# Study Guide: A Nanobody on a DUF982 Domain

## The Surface and the Template

The target is a DUF982 domain-containing protein from Pseudaminobacter manganicus. The binder, a nanobody, covers a patch built mainly from two target helices. One contributes Ala27, Glu28, Leu30, Ala31, Arg34 and Glu35; the other contributes Phe49, Ser53 and Met56. Beside them lie a loop with Asn2 and Leu4, the loop residues Asn25 and Met58, and the strand residue Glu21. The patch is largely greasy, with acidic and basic residues around it.

Target sequence: MNRLQFFSSVRVSRGSGHPVEDIENVAEALAFLREWPVGRRGPVYRCAFNCCSAAMAMQMTAEEARKSFTGFARITGLLVDSGTPPLPVGREAKPGTLAH

Starting binder sequence: EVQLVESGGGLVRAGGSLRLSCAASLRIPSSRGFILGWFRQDPGKEREFVAAILPAVGVTSYPDSVKGRFTISKDNARNAVYLQMNNLKPEDTAVYYCAVTKRASYRAEDYDYWGQGTQVTVSS

Computed backbone of the complex, before any changes:
């Protein structure tokens, strides 16, 4: 595994109508952040961008960058698995399990 | 596919400067996460990473051996990347290559598309 690869991908979605994206490395994370709206680039965004940029410069590990990007994605509501438990395989979920 | 053409190499005295160019003969894909890198190769040695840029974002990286002396930049309008080399030293003498990869890496073996190379010679 090279120095910029994540040990596990960060799965994100921008919401309804957008595909789920697997962010697998520091370069993809930076590209995702570059597309983030300028008016929504607060402290959590800046932390993720700076950590991913430091990892690109080989001054921080890819895993440290992944953690900061995951934090950005969690706080901004982008994580696919943000506390939603997986549904049981092969059976309908209990009523209310999929309540949003 | 991306096709890459380097130019700007030549002979220069120690302490001098050169600017290398890497131009795509076709439009470089705007796919997320690809890296454009410059590598150099001394005779009888393996290719050494010297600079990289993530064109989608503009983030750059350098090894300590060239940090502060070399600057990589892009020209979005011309789909081209430049390597400004300042304060050149005899040990910077090498063939310089530009290359691109869709893998997040600075290892030469991870690059799929390479230019032909341009010779840089620094005399004392």

Residues are counted straight along each chain, not by an antibody numbering scheme. Every structure and outcome here is computed; none has been tested in the laboratory.

In the starting model, binder Arg32 in CDR1 forms a salt bridge with target Glu21. In CDR2, Leu54, Val57 and Val59 cover the greasy helix surface, while Ser61 hydrogen-bonds to the backbone of Met56. In CDR3, Ala104 and Tyr106 meet the Leu4 loop. This design is the first template. Each variant is compared with the current template, which changes only when a variant beats it.

## A104Q

Problem: Ala104 sits in CDR3. Its backbone hydrogen-bonds to target Asn2, and its small side chain rests against Leu4 and Asn25. Could A104Q give the binder a tighter hold on the target?

Solution: No, a much looser hold is predicted. The template stays. No reliable placement emerges for Gln104, so its new contacts are unknown. Glutamine is larger and more polar than alanine, which probably suits this close contact with Leu4 poorly.

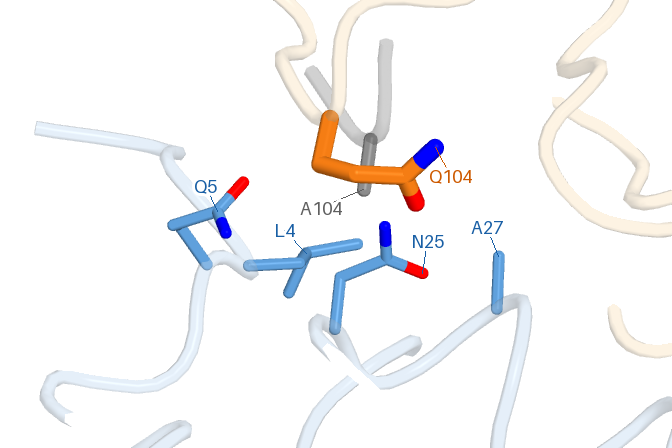
Close-up of A104Q, old side chain gray and new one orange, with target residues Leu4, Gln5, Asn25 and Ala27 in blue. These views use one predicted model apiece and draw its polar contacts as dashes; the description keeps to bonds found in a majority of the models.

## S105D

Problem: Ser105, the next CDR3 residue, only grazes target Asn2 and Leu4. True or false: the S105D variant would outperform the template in binding the target.

Solution: False, it would underperform by a wide margin, according to the prediction. The template is unchanged. The replacement swaps a small neutral side chain for a negatively charged one, but the model gives no dependable position for Asp105. Serine's faint contacts do not explain so large a drop.

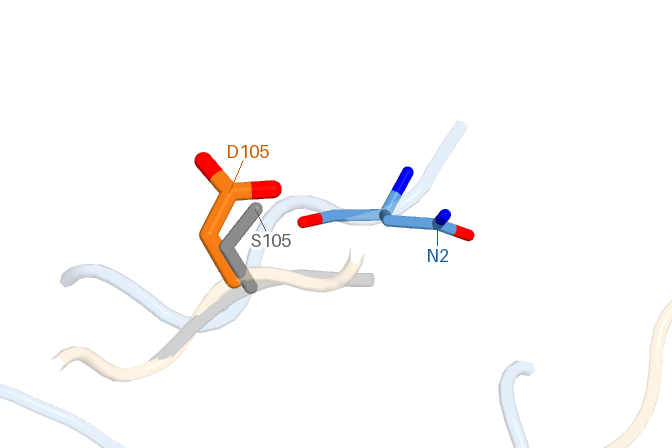
Close-up of S105D, with target residue Asn2.

## G33M

Problem: Gly33 in CDR1 has no side chain and lies lightly against target Ala27, Glu28 and Ala31. Does G33M make this binder stickier to the target?

Solution: No, less sticky, the prediction says, and the loss is plain. The template remains in place. The pose of Met33 cannot be trusted, so its contacts stay open. A likely reason is size: methionine brings a long side chain to a spot where glycine has none.

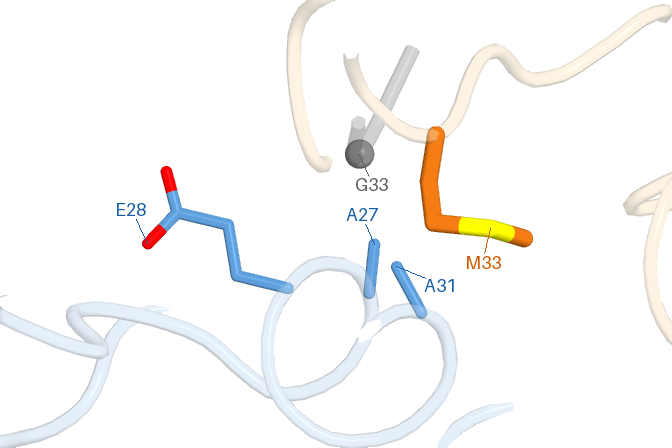
Close-up of G33M, with target residues Ala27, Glu28 and Ala31.

## L54F + Y106I

Problem: Two replacements arrive together. Leu54 in CDR2 covers target Ala27 and Leu30. Tyr106 in CDR3 touches Leu4, Met56 and Met58, and its side chain hydrogen-bonds to the backbone of Met56. I would be grateful to learn whether the L54F + Y106I variant is expected to keep, gain or lose binding to the target.

Solution: It is likely to lose binding, and heavily. The template is kept. Neither new side chain has a well-supported position. Isoleucine cannot make tyrosine's side-chain hydrogen bond, which may contribute, but the pair cannot be separated and neither replacement can be blamed alone.

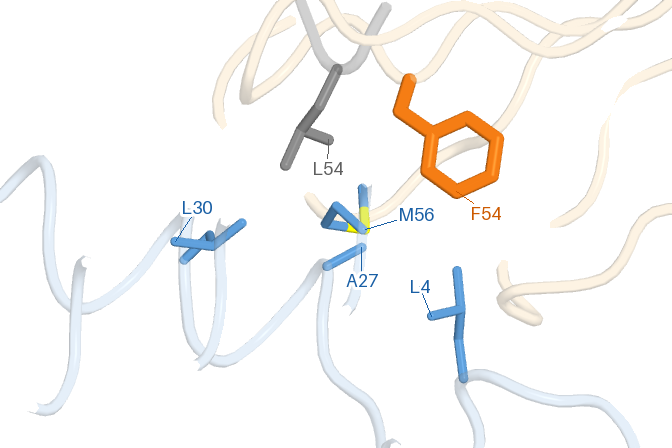
Close-up of L54F, with target residues Leu4, Ala27, Leu30 and Met56.

## I35Y

Problem: Ile35 in CDR1 makes slight contact with target Leu4, Ala27 and Met56. Could I35Y give the binder a tighter hold on the target?

Solution: No, a far looser hold is predicted, so the template stands. The model does not settle on a believable pose for Tyr35. Tyrosine is bulkier than isoleucine and carries a polar hydroxyl, which probably fits badly among these greasy neighbors.

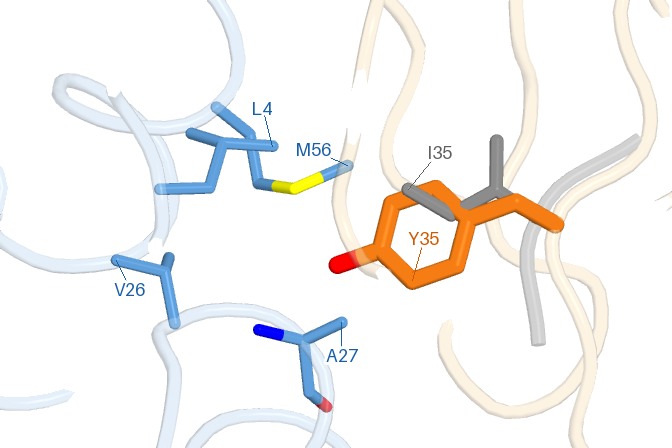
Close-up of I35Y, the variant laid onto the earlier design's pose, with target residues Leu4, Val26, Ala27 and Met56.

## R32S

Problem: Arg32 in CDR1 forms a salt bridge with target Glu21 and lies along Glu28, although target Arg14, of like charge, is also close. True or false: the R32S variant would outperform the template in binding the target.

Solution: False, it would underperform badly, by the prediction. The template does not change. Ser32 has no trustworthy placement, but serine is uncharged and cannot form the salt bridge. Losing that attraction probably costs more than relief from Arg14 returns.

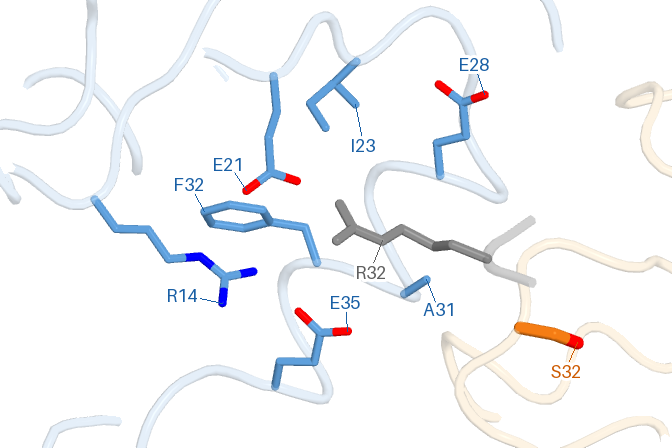
Close-up of R32S, the variant laid onto the earlier design's pose, with target residues Arg14, Glu21, Ile23, Glu28, Ala31, Phe32 and Glu35.

## P55V

Problem: Pro55 sits in CDR2 beside Leu54 but has no lasting contact with the target. Does P55V make this binder stickier to the target?

Solution: Yes, stickier, the prediction says. The variant becomes the new template, and Val55 is carried forward. Valine makes no lasting target contact either, so the contacts do not explain the gain. An indirect effect on the CDR2 loop is possible, but nothing here demonstrates one.

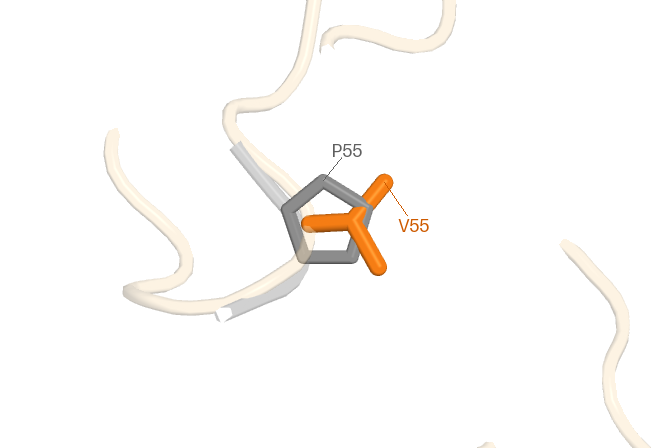
Close-up of P55V, where no target residue is close enough to be drawn.

## V57A + S105R

Problem: Val57 in CDR2 rests against target Leu30, Arg34 and Phe49. Ser105 in CDR3 has no steady target contact in the current template. I would be grateful to learn whether the V57A + S105R variant is expected to keep, gain or lose binding to the target.

Solution: It is likely to lose binding, by a large amount. The Val55 template stays. Neither Ala57 nor Arg105 is placed with confidence. Alanine offers less greasy surface than valine, which may weaken the cover over Leu30 and Phe49, but the arginine arrives at the same time and the two effects cannot be divided.

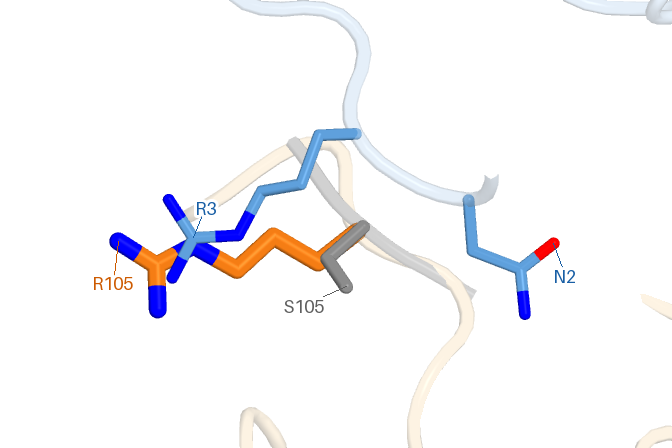
Close-up of S105R, the variant laid onto the earlier design's pose, with target residues Asn2 and Arg3.

## I35Y, Revisited

Problem: The same replacement now meets the Val55 template, where Ile35 lightly touches only target Met56. Could I35Y give the binder a tighter hold on the target this time?

Solution: No, the predicted hold is again far looser, and the template is retained. Tyr35 still lacks a convincing pose. The repeated result fits the earlier inference that a larger, more polar side chain is unwelcome here.

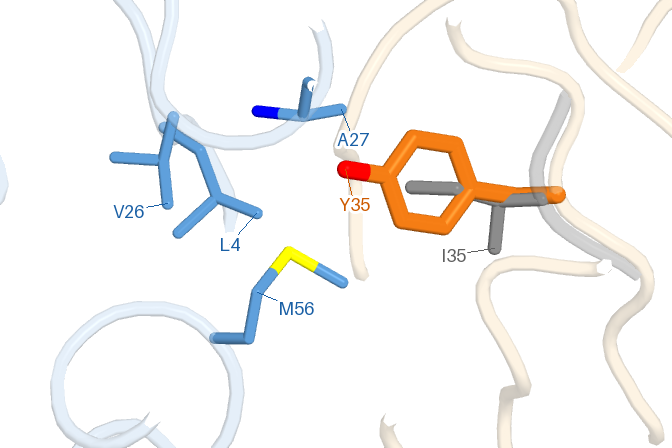
Close-up of I35Y, the variant laid onto the earlier design's pose, with target residues Leu4, Val26, Ala27 and Met56.

## L54I

Problem: Leu54 in CDR2 now covers target Ala27, Leu30 and Met56. Isoleucine is equally greasy and equal in size, but branches differently. True or false: the L54I variant would outperform the template in binding the target.

Solution: False, it would underperform, by a plain margin in the prediction. The template stays. Ile54 keeps Ala27 and Met56 but gives up Leu30. Elsewhere, binder Ile35 gains contact with Ala27, and binder Ala56 with Ala31. The changed side-chain shape may matter, though the mixed contacts do not settle it.

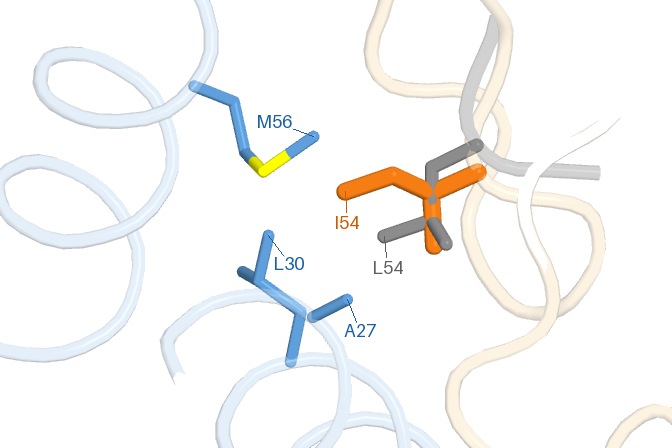
Close-up of L54I, with target residues Ala27, Leu30 and Met56.

## R107S

Problem: Arg107, late in CDR3, just brushes target Asn2. Does R107S make this binder stickier to the target?

Solution: No, about equally sticky, the prediction says. The template is not replaced. Ser107 has no steady target contact, but arginine had little to lose. Its charge appears to do no essential work here.

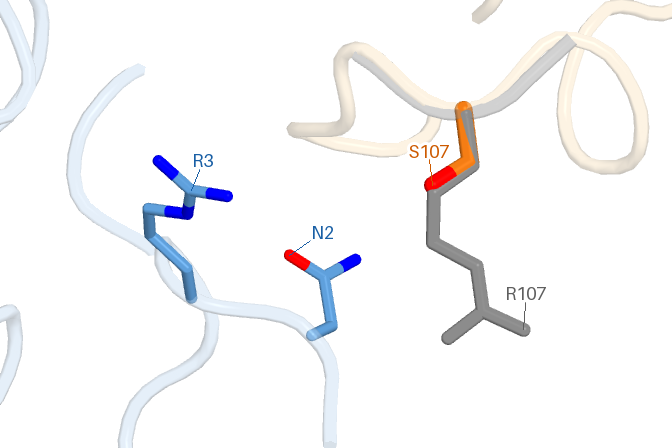
Close-up of R107S, with target residues Asn2 and Arg3.

## S31G

Problem: Ser31 in CDR1 skims target Glu35, next door to the important Arg32. I would be grateful to learn whether the S31G variant is expected to keep, gain or lose binding to the target.

Solution: It is likely to gain binding. The variant becomes the new template, now carrying Gly31 and Val55. Gly31 itself makes no steady contact, but binder Arg32 gains a salt bridge with Glu35, and the backbone of Ala104 hydrogen-bonds to Asn2. A backbone hydrogen bond from Ala56 to Arg34 is lost. Removing the serine side chain may leave Arg32 more freedom to reach Glu35.

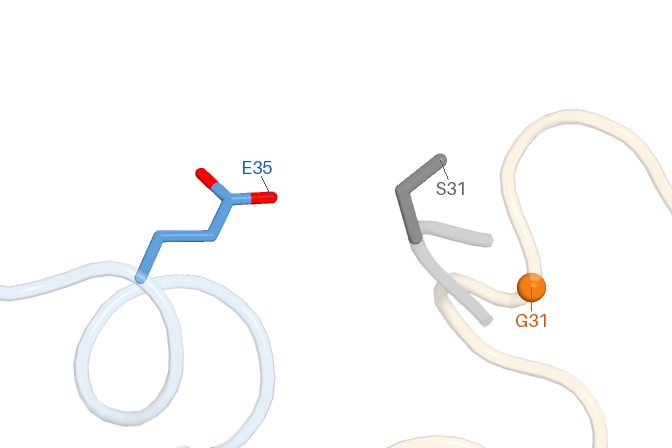
Close-up of S31G, with target residue Glu35.

## L54I, Revisited

Problem: Leu54 still covers target Ala27, Leu30 and Met56 in the Gly31, Val55 template. Could L54I give the binder a tighter hold on the target in this setting?

Solution: No, a much looser hold is predicted, and the template holds its place. Ile54 keeps all three contacts, while binder Val59 loses its contact with target Ser53. That modest change does not account for such a large drop.

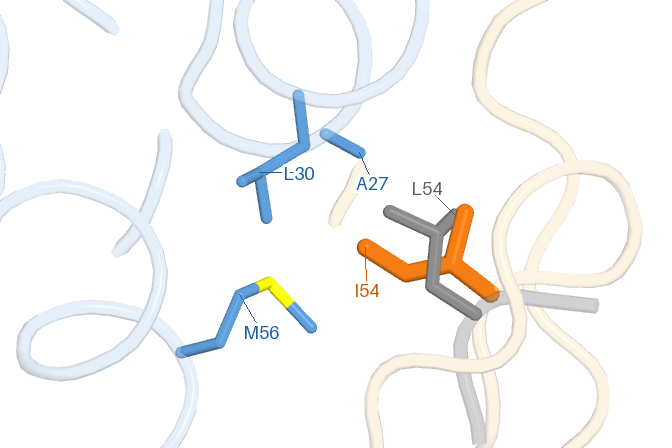
Close-up of L54I, with target residues Ala27, Leu30 and Met56.

## R32H + A104D

Problem: Arg32 now bridges target Glu21 and Glu35, and Ala104 still meets Asn2, Leu4 and Asn25. True or false: the R32H + A104D variant, with both replaced, would outperform the template in binding the target.

Solution: False, it would underperform plainly, by the prediction, so the template stays. The binder moves to a different site. There His32 only grazes target Arg74, while the side chain of Asp104 hydrogen-bonds to the backbone of Gly42, Val44 and Tyr45. Histidine is usually less positively charged than arginine, which may weaken the pull toward the glutamates, but the replacements' separate effects are unknown.

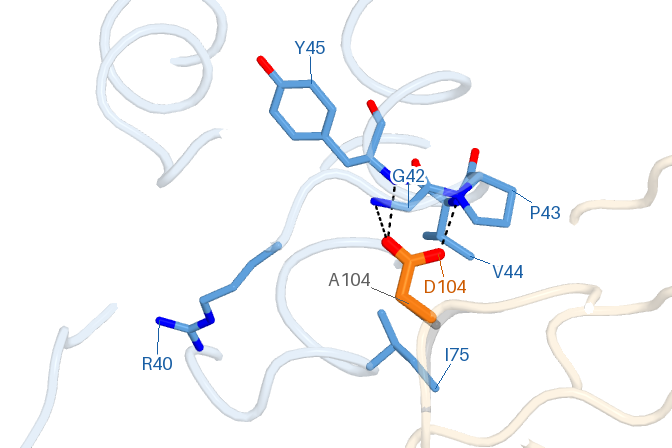
Close-up of A104D, the old binder laid onto the new pose, with target residues Arg40, Gly42, Pro43, Val44, Tyr45 and Ile75.

## Y106L

Problem: Tyr106 in CDR3 touches target Leu4 and Met58, and its side chain hydrogen-bonds to the backbone of Met56. Does Y106L make this binder stickier to the target?

Solution: No, about equally sticky, the prediction says. The template is unchanged. Leu106 loses the side-chain hydrogen bond but gains a backbone-to-backbone one with Asn2, and it touches Asn2 and Met58. Greasy leucine suits the methionine, which may help the exchange balance.

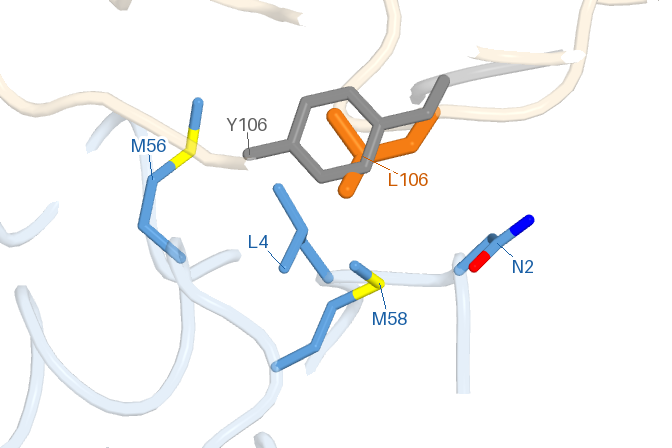
Close-up of Y106L, with target residues Asn2, Leu4, Met56 and Met58.

## S105D, Revisited

Problem: Ser105 again only skims target Asn2 and Leu4 in the current template. I would be grateful to learn whether the S105D variant is expected to keep, gain or lose binding to the target.

Solution: It is likely to lose binding, once more by a wide margin. The template survives. Asp105 has no dependable pose, and the contacts still offer no clear reason for the loss.

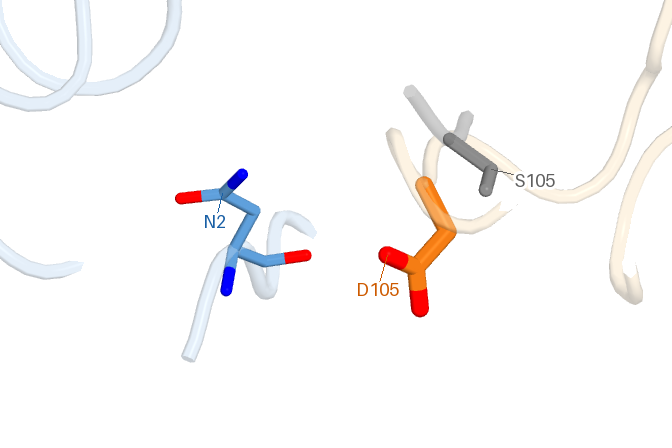
Close-up of S105D, with target residue Asn2.

## L54I + Y106L

Problem: Two replacements already seen singly now come together: Leu54 over target Ala27, Leu30 and Met56, and Tyr106 beside Leu4 and Met58. Could L54I + Y106L give the binder a tighter hold on the target?

Solution: Yes, a tighter hold is predicted, and the variant becomes the template. Ile54 keeps Ala27 and Met56. Leu106 touches Leu4, Met56 and Met58 and forms a backbone-to-backbone hydrogen bond with Asn2. Binder Arg32 gains contact with Phe32, Ile35 with Ala27, and Phe49 with Met58, while Ala104 loses its backbone bond to Asn2. L54I alone is predicted to hurt and Y106L alone to change little, so the benefit seems to depend on the combination.

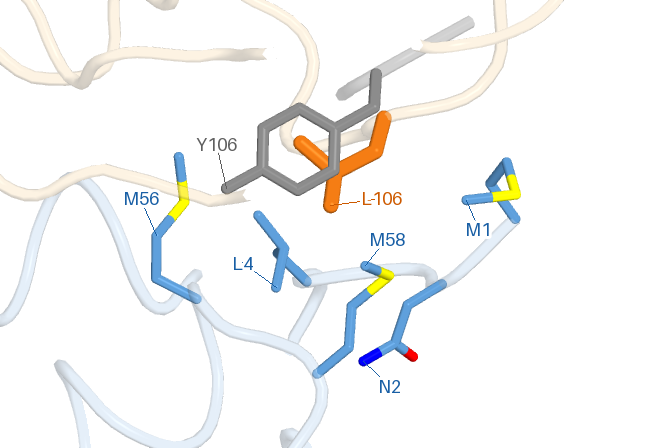
Close-up of Y106L, with target residues Met1, Asn2, Leu4, Met56 and Met58.

## The Best Design

The last variant is the best overall, predicted to bind far better than the start. It carries S31G + L54I + P55V + Y106L.

Final binder sequence: EVQLVESGGGLVRAGGSLRLSCAASLRIPSGRGFILGWFRQDPGKEREFVAAIIVAVGVTSYPDSVKGRFTISKDNARNAVYLQMNNLKPEDTAVYYCAVTKRASLRAEDYDYWGQGTQVTVSS

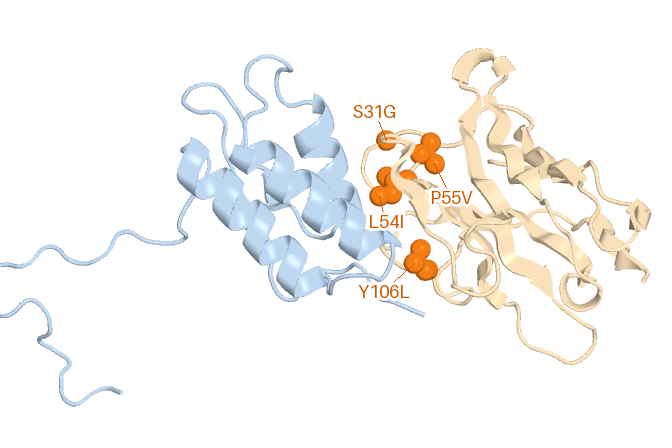
The whole final complex, target pale blue and binder pale orange, with the side chains that differ from the start as orange spheres.

## What This Target Wants from a Binder

The predictions favor a greasy center with a positive charge at its edge. In the final model, binder Ile54, Val57 and Val59 cover the helices, and Leu106 covers Leu4, Met56 and Met58. Position 54 favors a greasy side chain, but the choice between leucine and isoleucine depends on its partners. Position 106 tolerates tyrosine or leucine. Val57 looks useful, though its only replacement came with another.

Arginine is favored at position 32, where it faces Glu21 and Glu35; serine there is predicted to be costly. Ser61 holds the backbone of Met56 but was never varied. Small residues are favored at 31, 33 and 104, and isoleucine over tyrosine at 35.

The predictions advise against bulk at 33, a larger polar side chain at 104, and aspartate at 105, even though the contacts leave that last loss unexplained. Position 107 seems forgiving. Valine at 55 helps without touching the target, a reminder that contacts alone do not explain every gain.